# Side-chain choices for a minibinder against an X8 domain

The surface this binder covers is mostly helical, a patch of aromatic rings set among asparagines, with an isoleucine, a glutamate and a short stretch of loop. It belongs to an X8 domain-containing protein from Pentapetalae. The binder, 88 residues long, meets it mainly through its third and fourth helices.

Target sequence: MRVNAQGQMEWCVAKPGTLTEQLINNLNYACSIVDCQIISTRGACYSPDNIYNMASVVMNLYYQAEGRNFWNCNFGDSGLVAITDPSYGSCKYEFRM

Starting binder: GKSLREVLEEVIEEVENLVEAGSEKLGEEVLEVIAKKLSEAEEKYKKMFEFLTSGLVQIAKEAGEMSSEELIEALRRPVKNLKKFLAN

Co-folded model of the target and the binder:
């Protein structure tokens, strides 16, 4: 059960302004490693008009699955570690204790 | 130049060899391998190569902040993930 040195939960999201091409690369890479059904058409985080959110959801799945090391949120320097729960509506970002 | 698969496979092999050898300068050597393979890649693949190796590069740059055991363990997972990526 891991939190950072300040006892905070951490998630990985894409940096604001990340280009669509990079977001697609992030999504494809993360989904080659983790289960991405949450962003499928039946998934709670399906958002076809918002690639930023879908990429961030699966980047975070990858980040959590890999153990939340600082390099697990790099994604070609396009990842940002957040300490505020980025969940919205039915879309709950995973956090692994 | 070499294909994306070729340069990634070579990175995997050479990094695994460096980890197994127990190099005193593991971080520096990993960076050298990646820089060399980047230069050998066809231009159209250089951006994707940099993206896919960015985790290894970040770990290698921070090697001075880790023990040898921490660095070795940190490098094993991205190598395994690159293998997974190539298997798809």
């Amino acid at each position: 059960m891991r939190v950072n040195a300040q006892g905070q939960m951490e998630w990985c999201v894409a940096k604001p302004g990340t280009l669509t091409e990079q977001l697609i690369n992030n999504l494809n890479y993360a989904c080659s490693i983790v289960d991405c059904q949450i962003i499928s058409t039946r998934g709670a985080c399906y958002s076809p008009d918002n690639i930023y959110n879908m990429a961030s959801v699966v980047m975070n799945l990858y980040y959590q699955a890999e153990g939340r090391n600082f390099w697990n949120c790099n994604f070609g320097d396009s990842g940002l570690v957040a300490i505020t729960d980025p969940s919205y509506g039915s879309c709950k970002y995973e956090f692994r204790m | 130049g070499k294909s994306l698969r070729e340069v990634l496979e070579e990175v995997i092999e050479e990094v695994e060899n460096l980890v197994e050898a127990g190099s005193e300068k593991l971080g520096e050597e990993v960076l050298e391998v990646i820089a060399k393979k980047l230069s050998e890649a066809e231009e159209k693949y250089k951006k994707m190569f940099e993206f896919l190796t960015s985790g290894l590069v970040q770990i290698a740059k921070e090697a001075g902040e880790m023990s040898s055991e921490e660095l070795i363990e940190a490098l094993r997972r991205p190598v395994k993930n690159l293998k997974k990526f190539l298997a798809n």

All structures and outcomes here are computed predictions of binding, with no measurement behind them. Each variant is made from and compared with the best design so far, called the reference. Replacements are always in the binder.

## L52N

What happens when L52, in helix 3, becomes asparagine? Predicted binding is reduced, and the starting design remains the reference. The leucine rests against target Y29, whereas the variant cannot be placed with confidence. A polar amide is probably a poor substitute for a hydrocarbon against that ring.

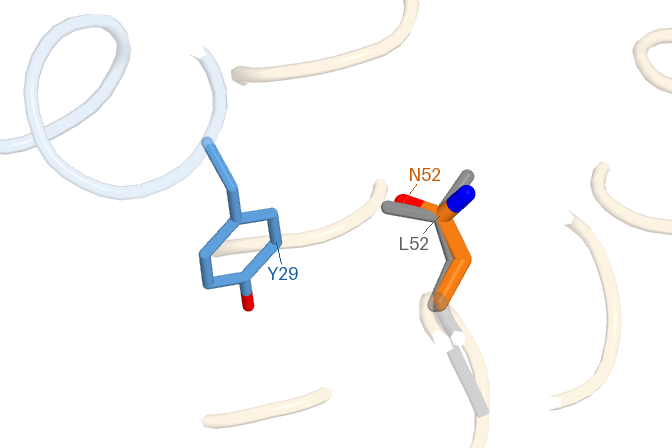
L52N beside target Y29, with the old side chain gray, the new one orange and the target residue blue. Only one of the repeated predictions is pictured each time, with dashes for its possible hydrogen bonds; the text goes by what most predictions agree on, which may be fewer bonds.

## F85Y

Does adding a hydroxyl to F85, in helix 4, matter? F85Y scores far above the reference and takes its place. Both rings lie against target Y29, so the contacts do not explain the gain. The hydroxyl may suit a partly exposed position, though no new hydrogen bond is seen from it.

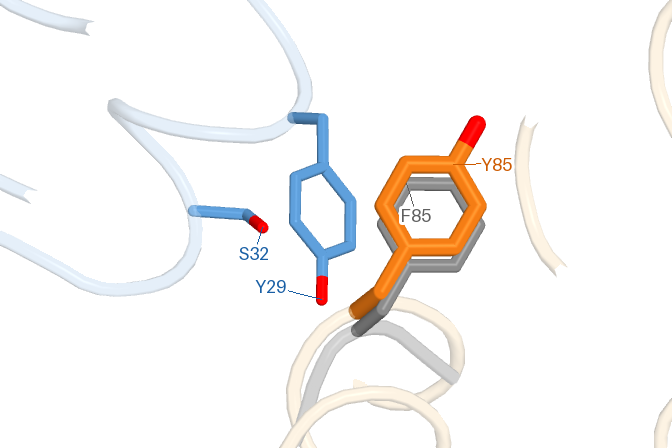
F85Y with target Y29 and S32.

## N81P

How does proline fare at position 81 of the same helix? N81P is predicted to be strongly deleterious and is dropped. The asparagine touches target I33 and hydrogen bonds to Y62 and E66, while the variant has no reliable binding geometry. Proline cannot make those side-chain bonds and also lacks the backbone NH a helix uses, so both effects may contribute.

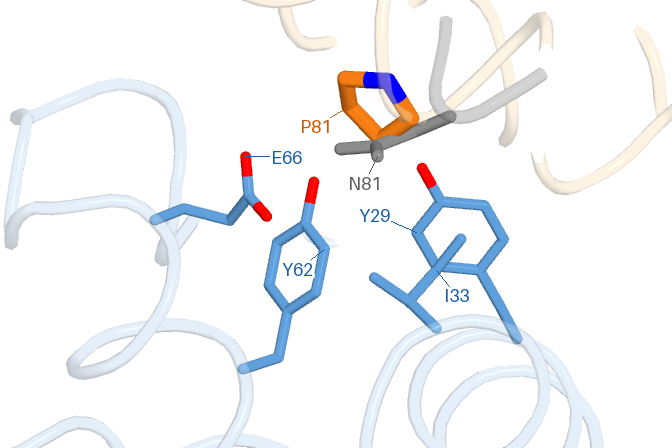
N81P among target Y29, I33, Y62 and E66.

## G55I/K84S

What if G55 grows to isoleucine while K84 shrinks to serine? Predicted binding is greatly reduced, and neither replacement is kept. In the reference, G55 in helix 3 only grazes target W71, and K84 in helix 4 lies along target I33 and hydrogen bonds to its backbone. The variant's placement is uncertain. Crowding near the tryptophan, loss of the lysine's reach, or both could be responsible.

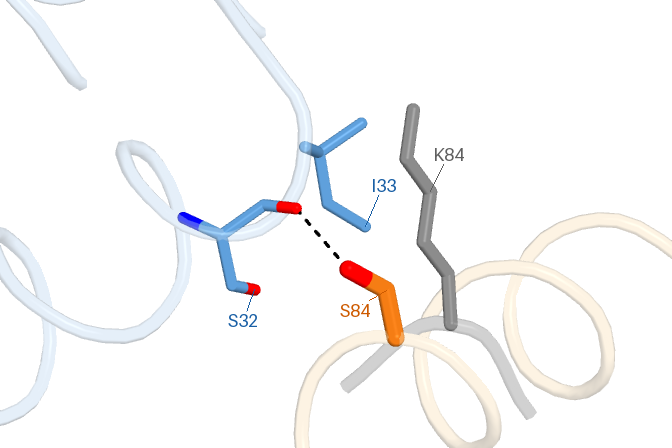
K84S next to target S32 and I33.

## R77W/N81K

How does helix 4 respond to tryptophan at 77 and lysine at 81? The pair scores far below the reference and is set aside. Binder R77 forms a salt bridge with target E66, and binder N81 hydrogen bonds to both E66 and Y62. No dependable complex emerges for the variant. Disruption of this polar network is a plausible cause, but the two replacements cannot be judged separately.

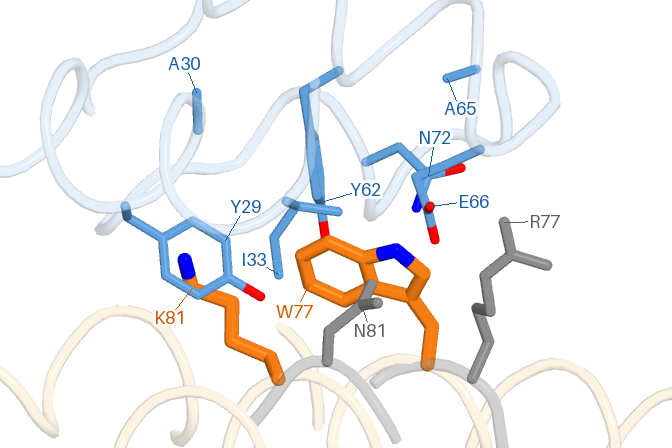
R77W/N81K laid onto the earlier design's pose, with target residues including I33, Y62 and E66.

## F51M

What follows from trading the ring of F51, in helix 3, for methionine? Predicted binding is improved, and F51M joins F85Y in the reference. The phenylalanine sits among target N25, N26, Y29 and F75. Methionine gives up N26, keeps the others and reaches G76, while binder S54 settles against target N74. A flexible nonpolar chain may fit this junction of helix and loop better than a rigid ring.

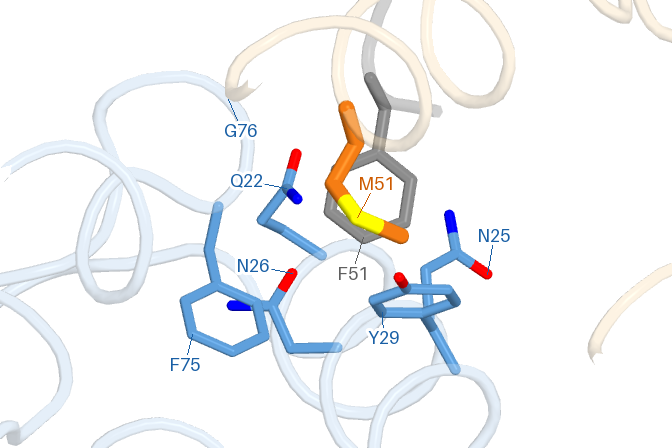
F51M amid target Q22, N25, N26, Y29, F75 and G76.

## G55Y/I59G

What if bulk moves one turn along helix 3, through G55Y/I59G? This variant is predicted to be highly deleterious, so the reference stands. Binder I59 leans on target W71, which G55 scarcely reaches, and the variant finds no convincing position on the target. Glycine at 59 removes a hydrophobic side chain and may loosen the helix, while tyrosine at 55 may lack room.

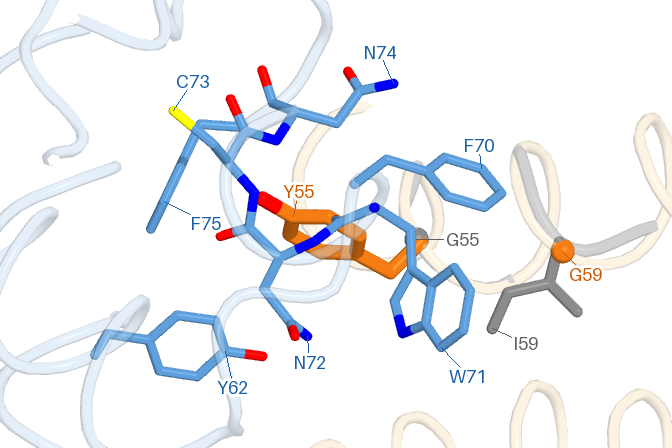
G55Y/I59G laid onto the earlier design's pose, with target residues including F70, W71 and N74.

## L38K

Does L38K, over in helix 2, make any difference? It scores below the reference and is not kept. Neither side chain makes a lasting contact with the target, so the interface offers no explanation. A charge in place of leucine might disturb the packing of the binder's own helices.

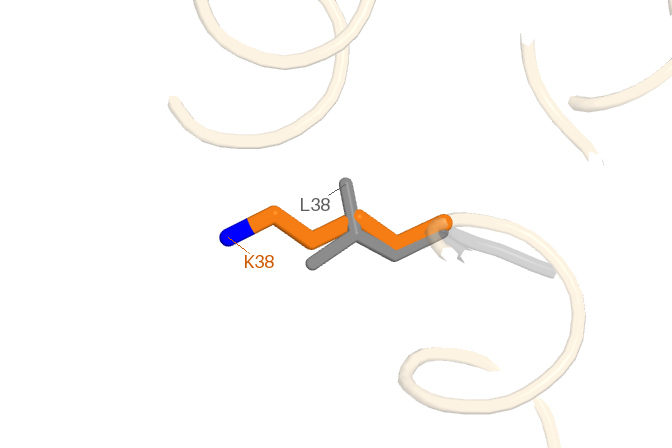
L38K, with no target residue near enough to draw.

## M48Q/E62A

What comes of pairing M48Q with E62A, toward opposite ends of helix 3? Together they are predicted to be beneficial, and both enter the reference. Position 48 still meets target N25, and position 62 still meets target F70. Elsewhere, binder M51 gains contact with target N26, while binder Q58 loses its contact with F70 and its hydrogen bond to N74. Glutamine may suit a polar neighbour, and alanine may sit more comfortably than a charge beside a ring, but neither can be credited alone.

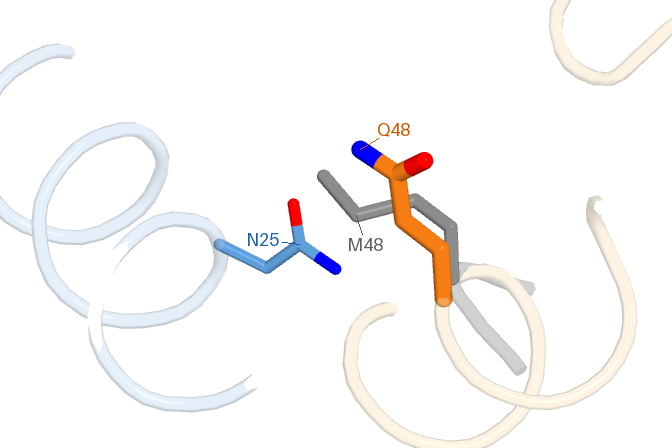
M48Q beside target N25.

## M51N

With target asparagines so close, how does an asparagine do at binder position 51? M51N reduces predicted binding, and methionine stays. Its contacts with target N25, N26, Y29, F75 and G76 give way to a hydrogen bond with Q22, and binder S54 gains one to target N74. The new bonds apparently do not repay the lost packing.

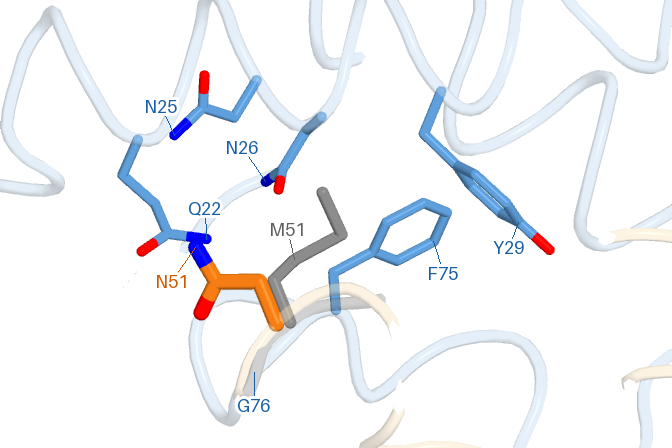
M51N with target Q22, N25, N26, Y29, F75 and G76.

## R77Q

What does removing the charge at 77 do, in R77Q? Predicted binding is essentially unchanged, and the reference keeps arginine. The salt bridge to target E66 disappears, but glutamine still touches that residue and hydrogen bonds to its side chain and backbone, as well as to target W71 and N72. Binder M66 shifts from target W71 to F70. Neutral hydrogen bonds seem able to stand in for the charge pair.

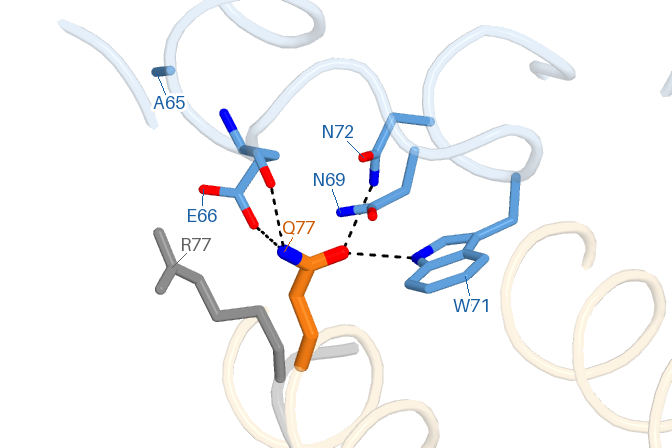
R77Q with target A65, E66, N69, W71 and N72.

## M51F

Now that positions 48 and 62 have changed, how does phenylalanine compare at 51? M51F scores below the reference and is not adopted. The ring reaches target N26, Y29, F75 and G76 but loses N25. Binder Q48 trades its packing against N25 for a hydrogen bond, and binder S54 loses its bond to the backbone of G76. The ring may force its neighbours into a less favorable fit.

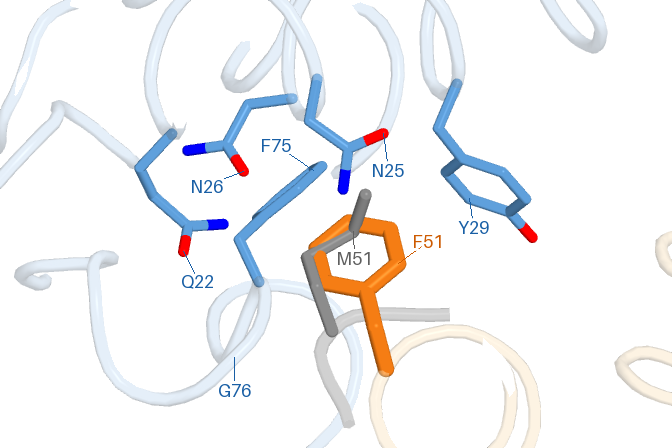
M51F among target Q22, N25, N26, Y29, F75 and G76.

## Q48L/M51F

And if leucine at 48 accompanies that phenylalanine? Predicted binding is sharply reduced, and the reference holds. Leucine only brushes target N25, where glutamine lies snugly. Position 51 loses target G76, and binder Q58 loses target W71. Since M51F alone costs less, Q48L probably adds to the penalty in this combination, perhaps because its branched nonpolar tip suits N25 poorly.

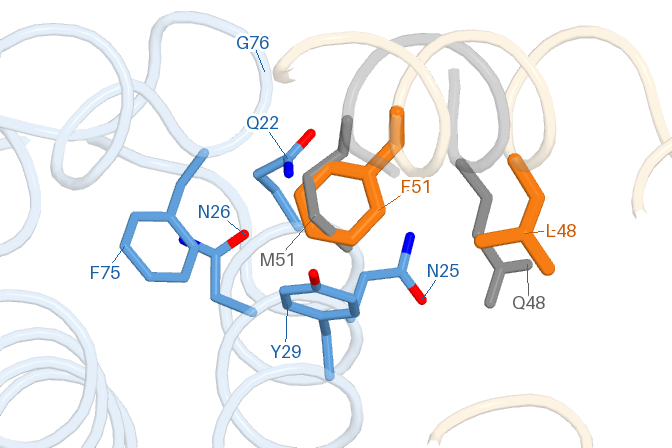
Q48L/M51F with target Q22, N25, N26, Y29, F75 and G76.

## M51K

Can lysine, long and flexible like methionine, serve at 51? M51K is predicted to be severely deleterious and is discarded. Methionine nestles against target Y29, F75 and their neighbours, whereas the lysine variant has no trustworthy bound arrangement. The likely cost is burying a charge with no acidic partner among those residues.

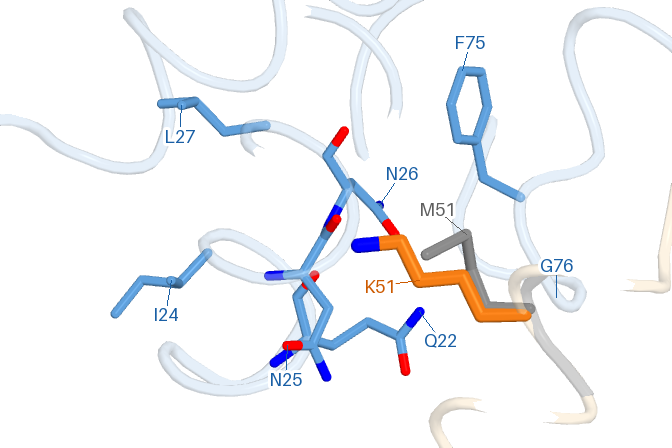
M51K laid onto the earlier design's pose, with target residues including N25, N26, F75 and G76.

## E50D

Does shortening the acid at 50, in helix 3, change anything? E50D is predicted to be neutral, and glutamate is retained. Either side chain makes only glancing contact with target G76, which probably explains why a replacement that preserves the charge matters little.

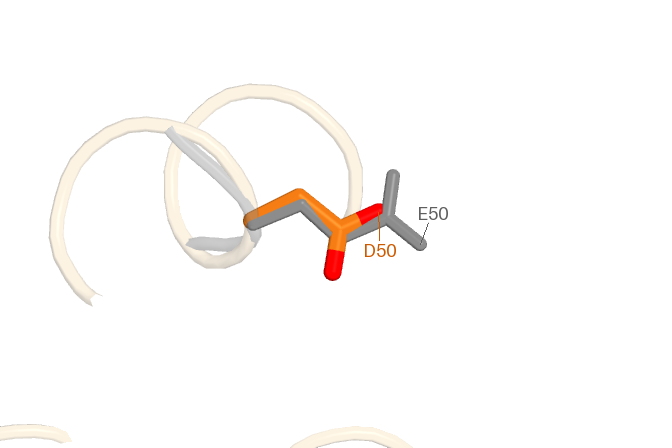
E50D, with no target residue close enough to show.

## M51F/Q58E

What results when M51F comes with an acid at 58? The variant scores below the reference, and neither replacement is carried forward. As with M51F alone, position 51 loses target N25, binder Q48 switches to a hydrogen bond with it, and binder S54 loses its bond to target G76. Binder E58 keeps target W71 but lets go of N74. The outcome resembles that of M51F alone, so any separate cost of Q58E is unclear.

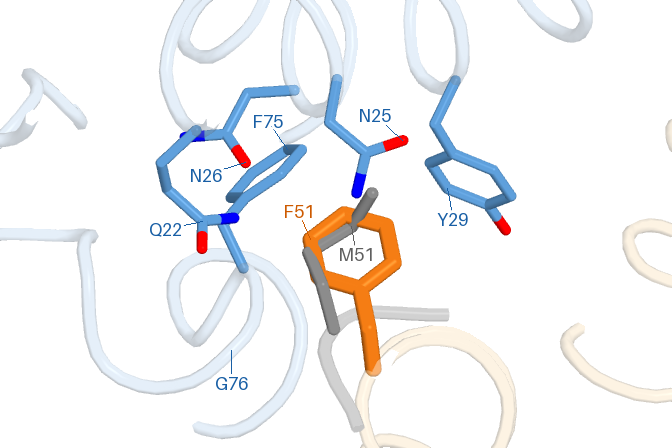
M51F beside target Q22, N25, N26, Y29, F75 and G76.

## The design and its target

The best design overall carries M48Q/F51M/E62A/F85Y. It scores far above the start, and its interface is predicted with confidence.

Final binder: GKSLREVLEEVIEEVENLVEAGSEKLGEEVLEVIAKKLSEAEEKYKKQFEMLTSGLVQIAKAAGEMSSEELIEALRRPVKNLKKYLAN

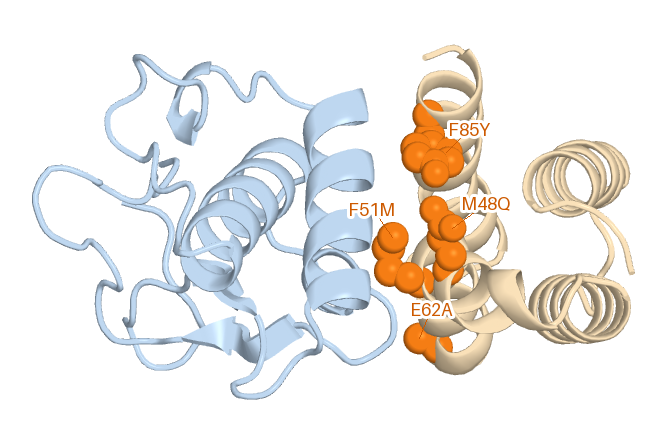
The whole final complex, with the target pale blue, the binder pale orange and the side chains that differ from the start as orange spheres.

Around target Y29, the predictions favor tyrosine at binder position 85, leucine at 52 and a flexible nonpolar methionine at 51, where phenylalanine, asparagine and especially lysine fare worse. Glutamine at 48 and alanine at 62, facing target N25 and F70, are favored as a pair.

At target Y62 and E66, the predictions favor hydrogen-bonding partners: asparagine at 81, and either arginine or glutamine at 77. Binder Q58, I59, M66 and A74 cover target W71, while binder S54, K84 and N88 bond to the target's backbone, though none of these is tested alone.

The predictions argue against proline at 81, asparagine or charge at 51, an amide at 52 and lysine at 38. They also suggest keeping position 55 small, with the caution that both bulky residues tried there come with a second replacement.